User: The target is a BlaI/MecI/CopY family transcriptional regulator from Actinomycetota: MRRFGELEAVIMDCLWTWRRPVTAREVERHLRTRREIAYTTVTTVMENLHRKGWLRRHREGRAYVYQPVHSREDYAARLMHEALVLSTDHGTTFAHFLHRISAEESRALTRALNQLRREHGR

The starting design is a 63-residue minibinder: SEEERKREIRIKALSLIIIAHMPDLYSREERREIVARLRSLREQTDDEELKRNIDFAIKLLQQ

The predicted pose of the binder on its target:
């Protein structure tokens, strides 16, 4: 999987933030307040995201509404995995990563590891 | 400093703990080596939360 392009990322951020199905028109109206963008550009990018499996769409009345298939966190985890594929020594890679993250991020990692341990039970 | 030493021990342990959640990627000999390293790091920390995660990692590697 490749990273989202600039406009793809902006659109996905909107959809993840809004947490409801929306039309391409709604996305265009929002983006137009912040940048010059054509409606057809927005629809083309959203259609591509749908084709790539990042958005699903459903008809509501006369228009399609779109919503994310995968969460923002799932996208982030996929990027982390893709970066890890470059590594031939995962232990060293994780040590480098752990040196770079904040104390808050390290505590979040520790909480995630604790949860995995508890879910495996007794 | 003592704080830097504690941080480095934690980083080394967490690296191996993460690896332990993927035990099938390693040979029996590699898993034994990781267990030995985890046991050594366990003796170098008084962080109870870290020690619990080390113990679980060893369990995963020895399945």
């Amino acid at each position: 999987m490749r990273r989202f392009g600039e406009l793809e990322a902006v659109i996905m951020d909107c959809l993840w933030t809004w947490r409801r199905p929306v039309t391409a028109r709604e996305v265009e109206r929002h983006l137009r307040t912040r940048r010059e963008i054509a409606y057809t550009t927005v629809t083309t990018v959203m259609e591509n995201l749908h084709r790539k499996g990042w958005l699903r769409r459903h008809r509501e009345g006369r228009a399609y509404v779109y919503q994310p298939v995968h969460s923002r966190e799932d996208y982030a985890a996929r990027l982390m995995h893709e970066a890890l594929v470059l590594s031939t020594d995962h232990g060293t890679t994780f040590a480098h990563f752990l040196h770079r993250i904040s104390a808050e991020e390290s505590r979040a990692l520790t909480r995630a590891l604790n949860q995995l341990r508890r879910e495996h039970g007794r | 400093s003592e704080e830097e030493r504690k941080r480095e021990i934690r980083i080394k342990a967490l690296s191996l703990i993460i690896i332990a959640h993927m035990p099938d990627l390693y040979s029996r000999e590699e898993r034994r080596e990781i267990v030995a390293r985890l046991r050594s790091l366990r003796e170098q920390t008084d962080d109870e939360e870290l020690k619990r995660n080390i113990d679980f990692a060893i369990k995963l590697l020895q399945q």

How does it sit on the target?

Reply: The structures are computed and every outcome reflects a predicted interface score, so nothing here is measured. Residues I number above 80 are the target's, and the rest are the binder's.

The binder's first helix lays Ile11, Ser15, Ile17, Ile18, Ile19 and His21 along a largely nonpolar helical surface that includes Phe94, Leu98 and Leu113, with Met22 joining from the following loop. Arg7 and Glu8 hydrogen-bond to His99, and Arg10 to Ser106 and Thr110. From the third helix, Glu49, Arg52, Asn53 and Phe56 face the target between Thr110 and His120.

User: What happens with methionine in place of Ile19?

Reply: Ile19 rests against the target's Gly91. This candidate outperforms the start in silico and becomes the baseline. Met19 touches both Gly91 and Phe94, and Ser15 gains a hydrogen bond to the Gly91 backbone. The longer, unbranched chain probably reaches the ring more easily.

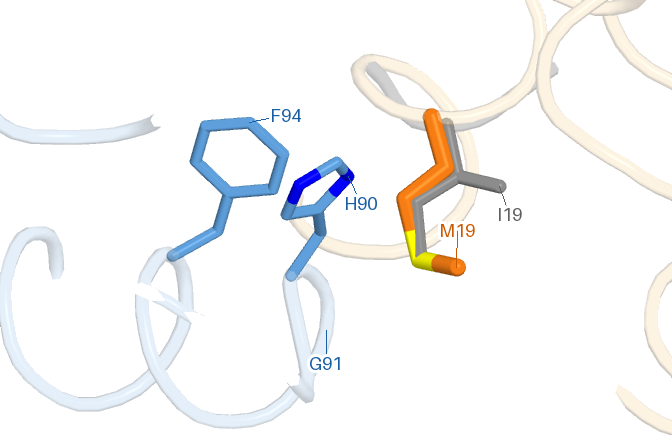
Methionine (orange) in place of Ile19 (gray), with target residues His90, Gly91 and Phe94 in blue. In every panel, a dashed line is a polar contact in that particular model; the discussion ignores those that don't recur across predictions.

User: And glutamate in place of Asn53?

Reply: Asn53 hydrogen-bonds to Asn114 and Arg117. Predicted affinity falls sharply, and no reliable binding arrangement emerges. An amide both donates and accepts hydrogen bonds, so glutamate, longer and unable to donate, may fit poorly despite the nearby positive charge.

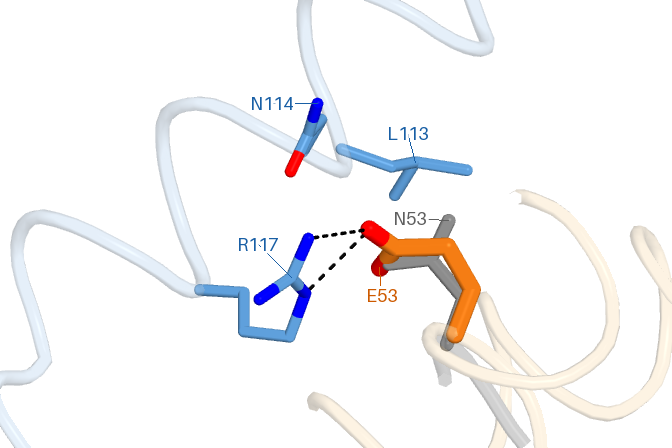
Glutamate in place of Asn53, with the target's Leu113, Asn114 and Arg117.

User: What about methionine in place of Arg7?

Reply: Arg7 donates a hydrogen bond to the backbone of His99. The candidate is far inferior by the score, and its placement is uncertain. Methionine's side chain cannot supply that bond, which may anchor this end of the helix.

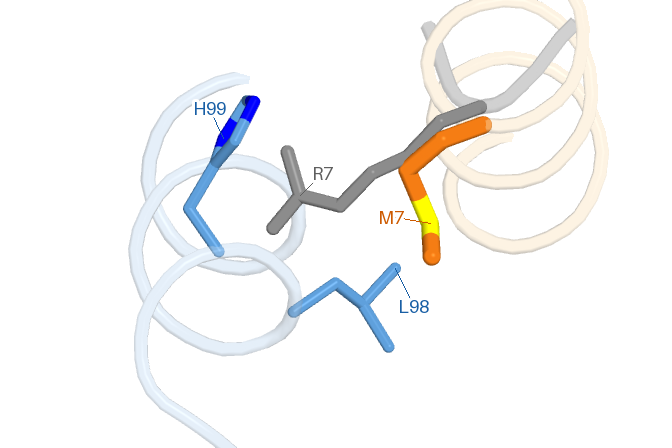
Methionine in place of Arg7, near the target's Leu98 and His99.

User: How does tyrosine in place of Leu25 fare?

Reply: Leu25, in the loop, only grazes the target's His90. The swap comes out ahead in the prediction and joins Met19 in the baseline. Tyr25 lies against His90, and neighboring Tyr26 gains a hydrogen bond to it. The broad ring plausibly settles the loop around the histidine.

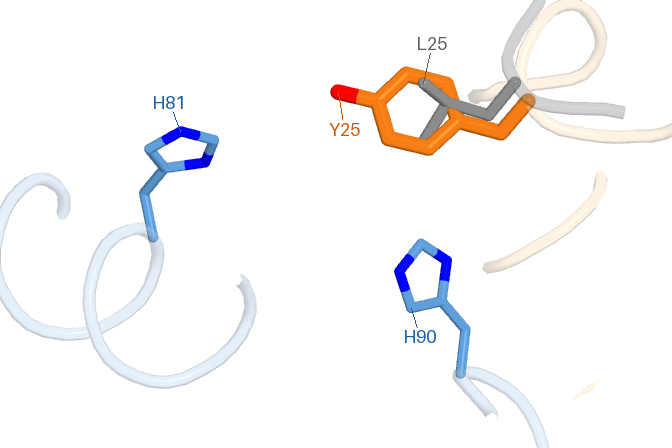
Tyrosine in place of Leu25, with the target's His81 and His90.

User: What does asparagine in place of Phe56 do?

Reply: Phe56 leans on Arg117 and His120. The swap is predicted to be severely damaging, leaving no dependable model of the complex. A small amide probably cannot replace the ring's wide contact surface.

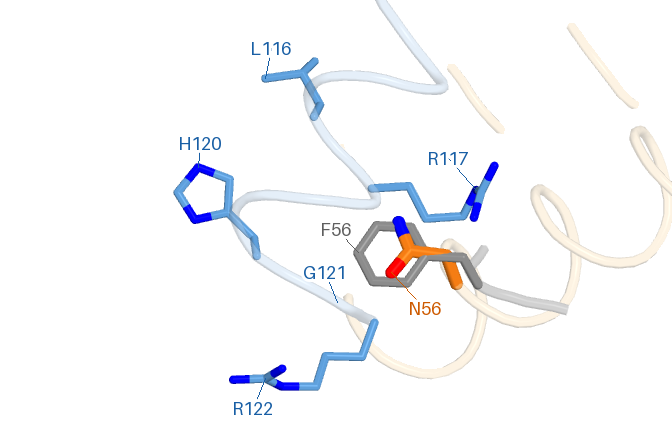
Asparagine in place of Phe56, with target residues including Leu116, Arg117 and His120.

User: And arginine in place of Phe56?

Reply: The baseline still has the ring against Arg117 and His120. This candidate underperforms badly in silico and cannot be placed with confidence. Arginine is large, but it is flexible and may be repelled by Arg117.

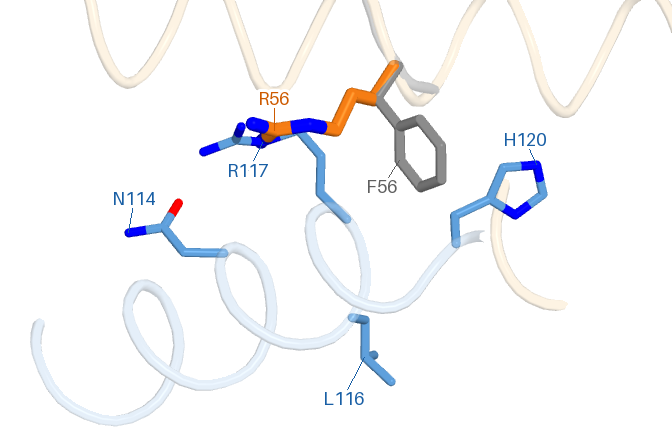
Arginine in place of Phe56, overlaid on the baseline's pose beside the target's Asn114, Leu116, Arg117 and His120.

User: What about tyrosine in place of Arg52?

Reply: Arg52 lies against the target's Arg117, although both are positive. The candidate comes out far behind in the prediction. Tyr52 hardly reaches Arg117, so lost packing may outweigh any relief from repulsion, though the contacts do not fully explain so large a drop.

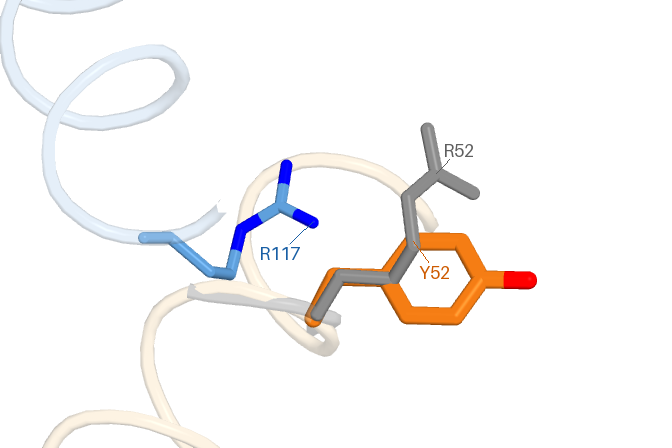
Tyrosine in place of Arg52, beside the target's Arg117.

User: And phenylalanine in place of Tyr26?

Reply: Tyr26 hydrogen-bonds from the loop to His90. Predicted affinity falls. Phe26 keeps no lasting contact with the target, and since only the hydroxyl is removed, that bond is probably what makes tyrosine useful here.

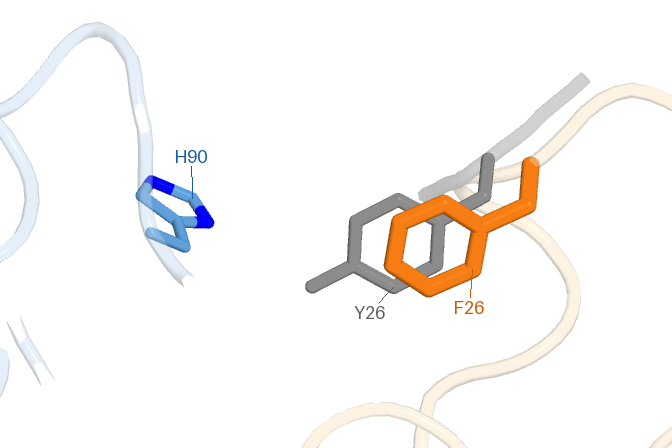
Phenylalanine in place of Tyr26, with the target's His90.

User: How about aspartate in place of Glu8?

Reply: Glu8 both touches His99 and hydrogen-bonds to it. By the score, this candidate is inferior to the baseline. Asp8 makes no consistent target contact, suggesting that the same charge on a chain one carbon shorter cannot reach.

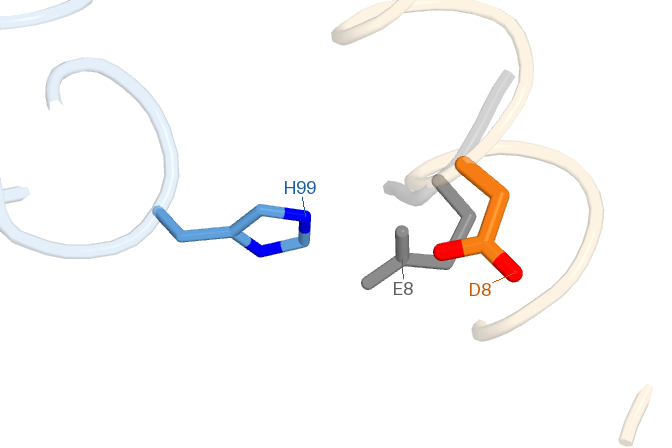
Aspartate in place of Glu8, with the target's His99.

User: What happens with histidine in place of Ile11?

Reply: Ile11 nestles among Ala95, Leu98 and His99. Predicted affinity falls steeply, and the binder's position becomes unclear. A flat, polar ring likely suits this mostly nonpolar patch poorly.

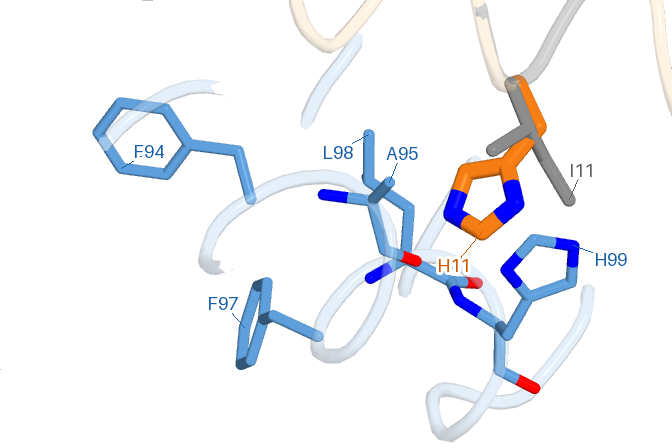
Histidine in place of Ile11, overlaid on the baseline's pose with target residues including Ala95, Leu98 and His99.

User: And leucine in place of Ile18?

Reply: Ile18 contacts Phe94 from the first helix. The candidate is superior by the score, so the baseline now carries Leu18, Met19 and Tyr25. Leu18 touches Leu109 as well as Phe94, and the binder's Leu14 comes to rest on Leu98. Moving the branch farther from the backbone seems to fit the same bulk more snugly.

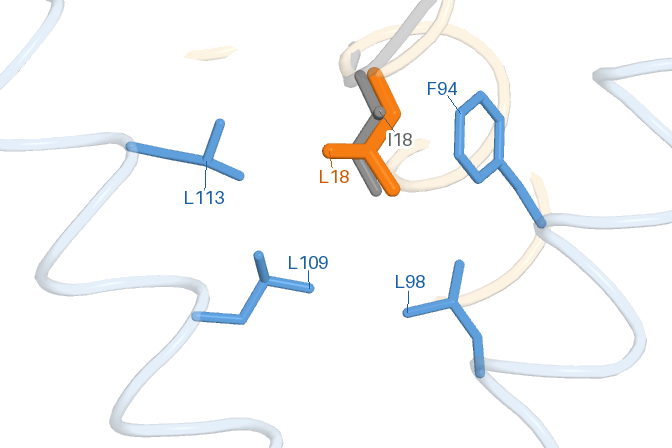
Leucine in place of Ile18, among the target's Phe94, Leu98, Leu109 and Leu113.

User: What about arginine in place of Leu60?

Reply: Leu60, late in the third helix, just brushes His120. The swap underperforms in silico. Arg60 finds no steady partner on the target, but losing so faint a contact does not clearly explain the result.

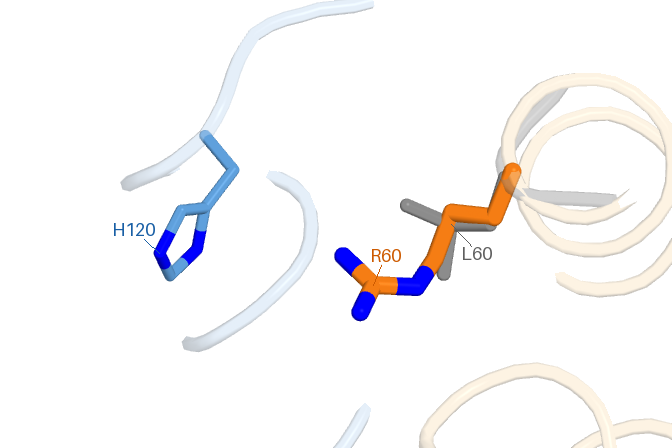
Arginine in place of Leu60, with the target's His120.

User: How does leucine in place of Ser15 do?

Reply: In the baseline, Ser15 hydrogen-bonds to the backbone of Gly91. This swap is predicted to be highly damaging, with no trustworthy pose. Leucine removes the hydroxyl and probably crowds a spot where the helices approach closely.

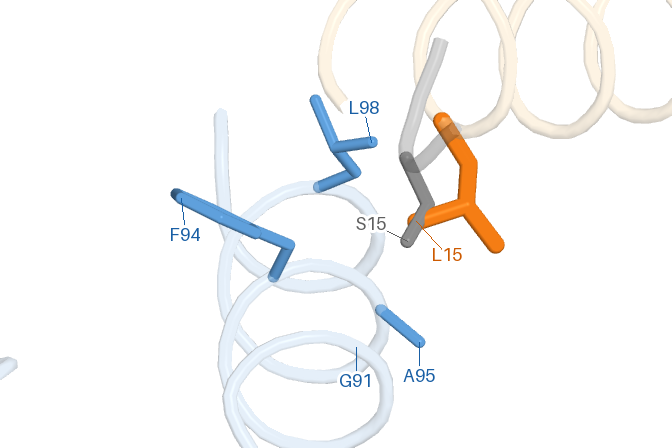
Leucine in place of Ser15, with the target's Gly91, Phe94, Ala95 and Leu98.

User: And glutamine in place of Glu49?

Reply: Glu49 sits against Thr110 and Asn114, hydrogen-bonding to the latter. The candidate comes out behind in the prediction. Gln49 bonds to both Asn114 and Arg117, and the close approach of like charges between Arg52 and Arg117 disappears, so the contacts do not explain the loss. Perhaps the negative charge helps balance those arginines.

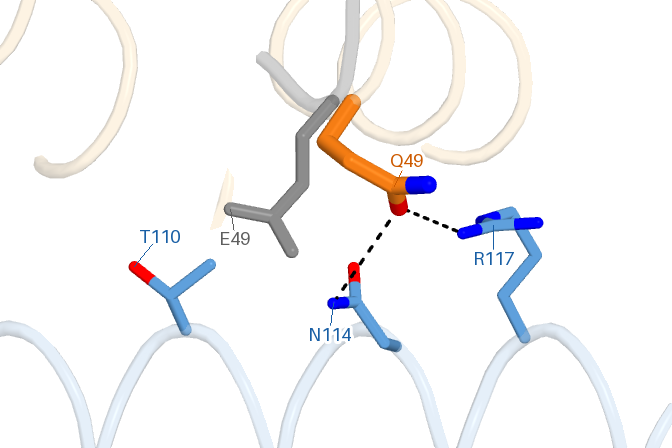
Glutamine in place of Glu49, with the target's Thr110, Asn114 and Arg117.

User: What about isoleucine in place of Phe56?

Reply: The ring being replaced rests on Arg117 and His120. This candidate is much inferior by the score, and its docking is unresolved. Hydrophobic character alone is apparently not enough here.

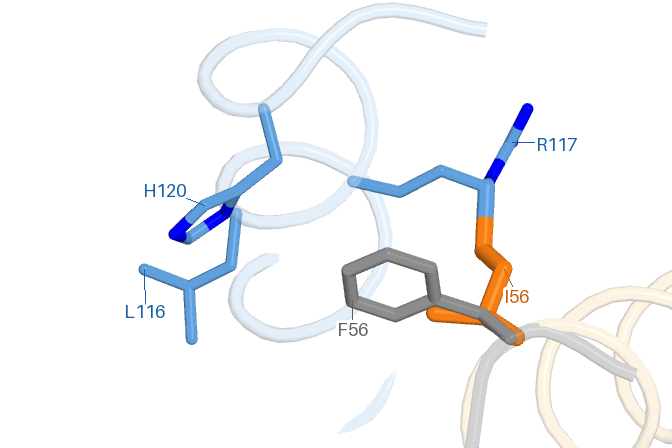
Isoleucine in place of Phe56, with the target's Leu116, Arg117 and His120.

User: And valine in place of Phe56?

Reply: Again the original contacts are Arg117 and His120. Predicted affinity falls a long way. Val56 touches Arg117 but loses His120. Together with asparagine, arginine and isoleucine, this suggests that the site favors a broad aromatic ring spanning both.

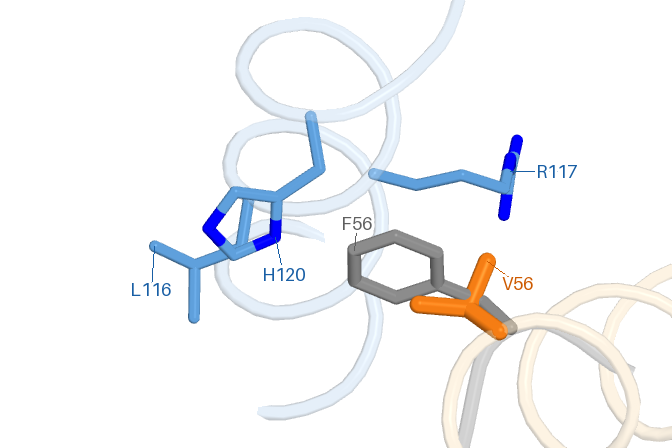
Valine in place of Phe56, near the target's Leu116, Arg117 and His120.

User: What does arginine in place of Met22 do?

Reply: Met22 now tucks against Leu84, His90 and Phe94. In silico the candidate underperforms heavily, with no convincing bound arrangement. Putting a charge into this largely nonpolar hollow is likely costly.

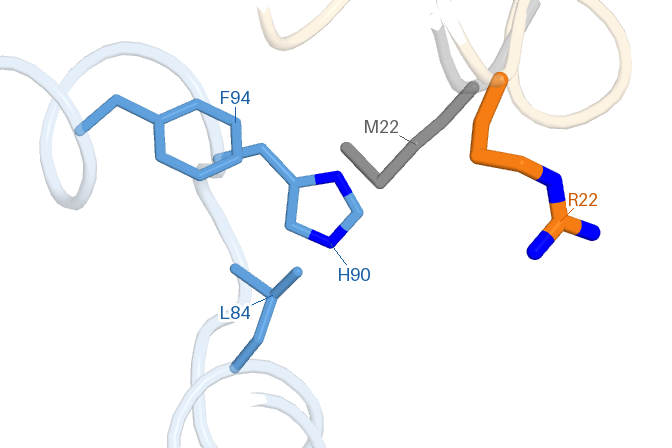
Arginine in place of Met22, overlaid on the baseline's pose with the target's Leu84, His90 and Phe94.

User: And leucine in place of Gln63?

Reply: Gln63, at the binder's C-terminus, has no regular contact with the target. The swap is predicted to be tolerated, scoring about the same, and is not carried forward. Leu63 only skims His120, probably too lightly to matter.

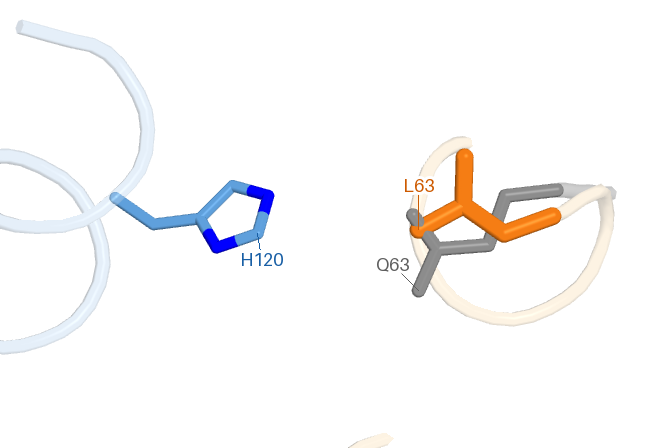
Leucine in place of Gln63, with the target's His120.

User: Which design is best overall?

Reply: It has leucine in place of Ile18, methionine in place of Ile19 and tyrosine in place of Leu25. It far outperforms the start in silico, and its interface is predicted with confidence.

Its sequence is: SEEERKREIRIKALSLILMAHMPDYYSREERREIVARLRSLREQTDDEELKRNIDFAIKLLQQ

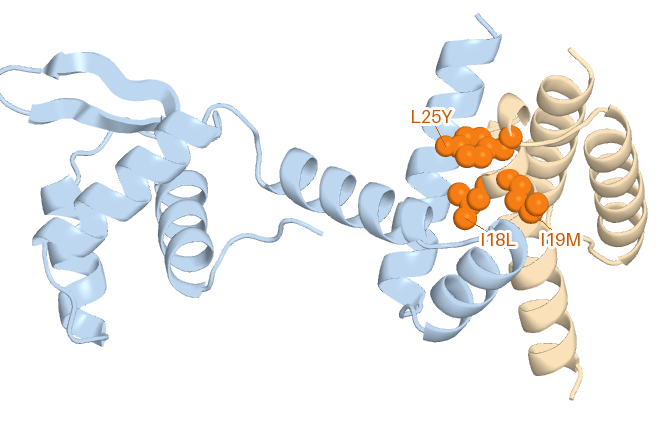
The whole final complex, with the target pale blue, the binder pale orange and the side chains that differ from the start as orange spheres.

User: What does this target want from a binder?

Reply: The predictions favor a nonpolar core of Ile11, Leu14, Ile17, Leu18, Met19 and Met22 against the target surface around Phe94, Leu98, Leu109 and Leu113, with a small hydrogen-bonding serine at position 15. Around that core, they favor Arg7 and Glu8 reaching His99, and two loop tyrosines at His90, with Tyr25 offering its ring and Tyr26 its hydroxyl. Arg10 and His21 also contact the target, though no swap tests them, Leu14 or Ile17.

On the third helix, the predictions prefer acidic Glu49 and the amide of Asn53 at Asn114, Arg52 alongside Arg117, and aromatic Phe56 across Arg117 and His120. They disfavor polar or charged replacements at positions 11 and 22, bulk at 15, nonaromatic residues at 56, arginine at 60, and shortening or removing the groups that make hydrogen bonds.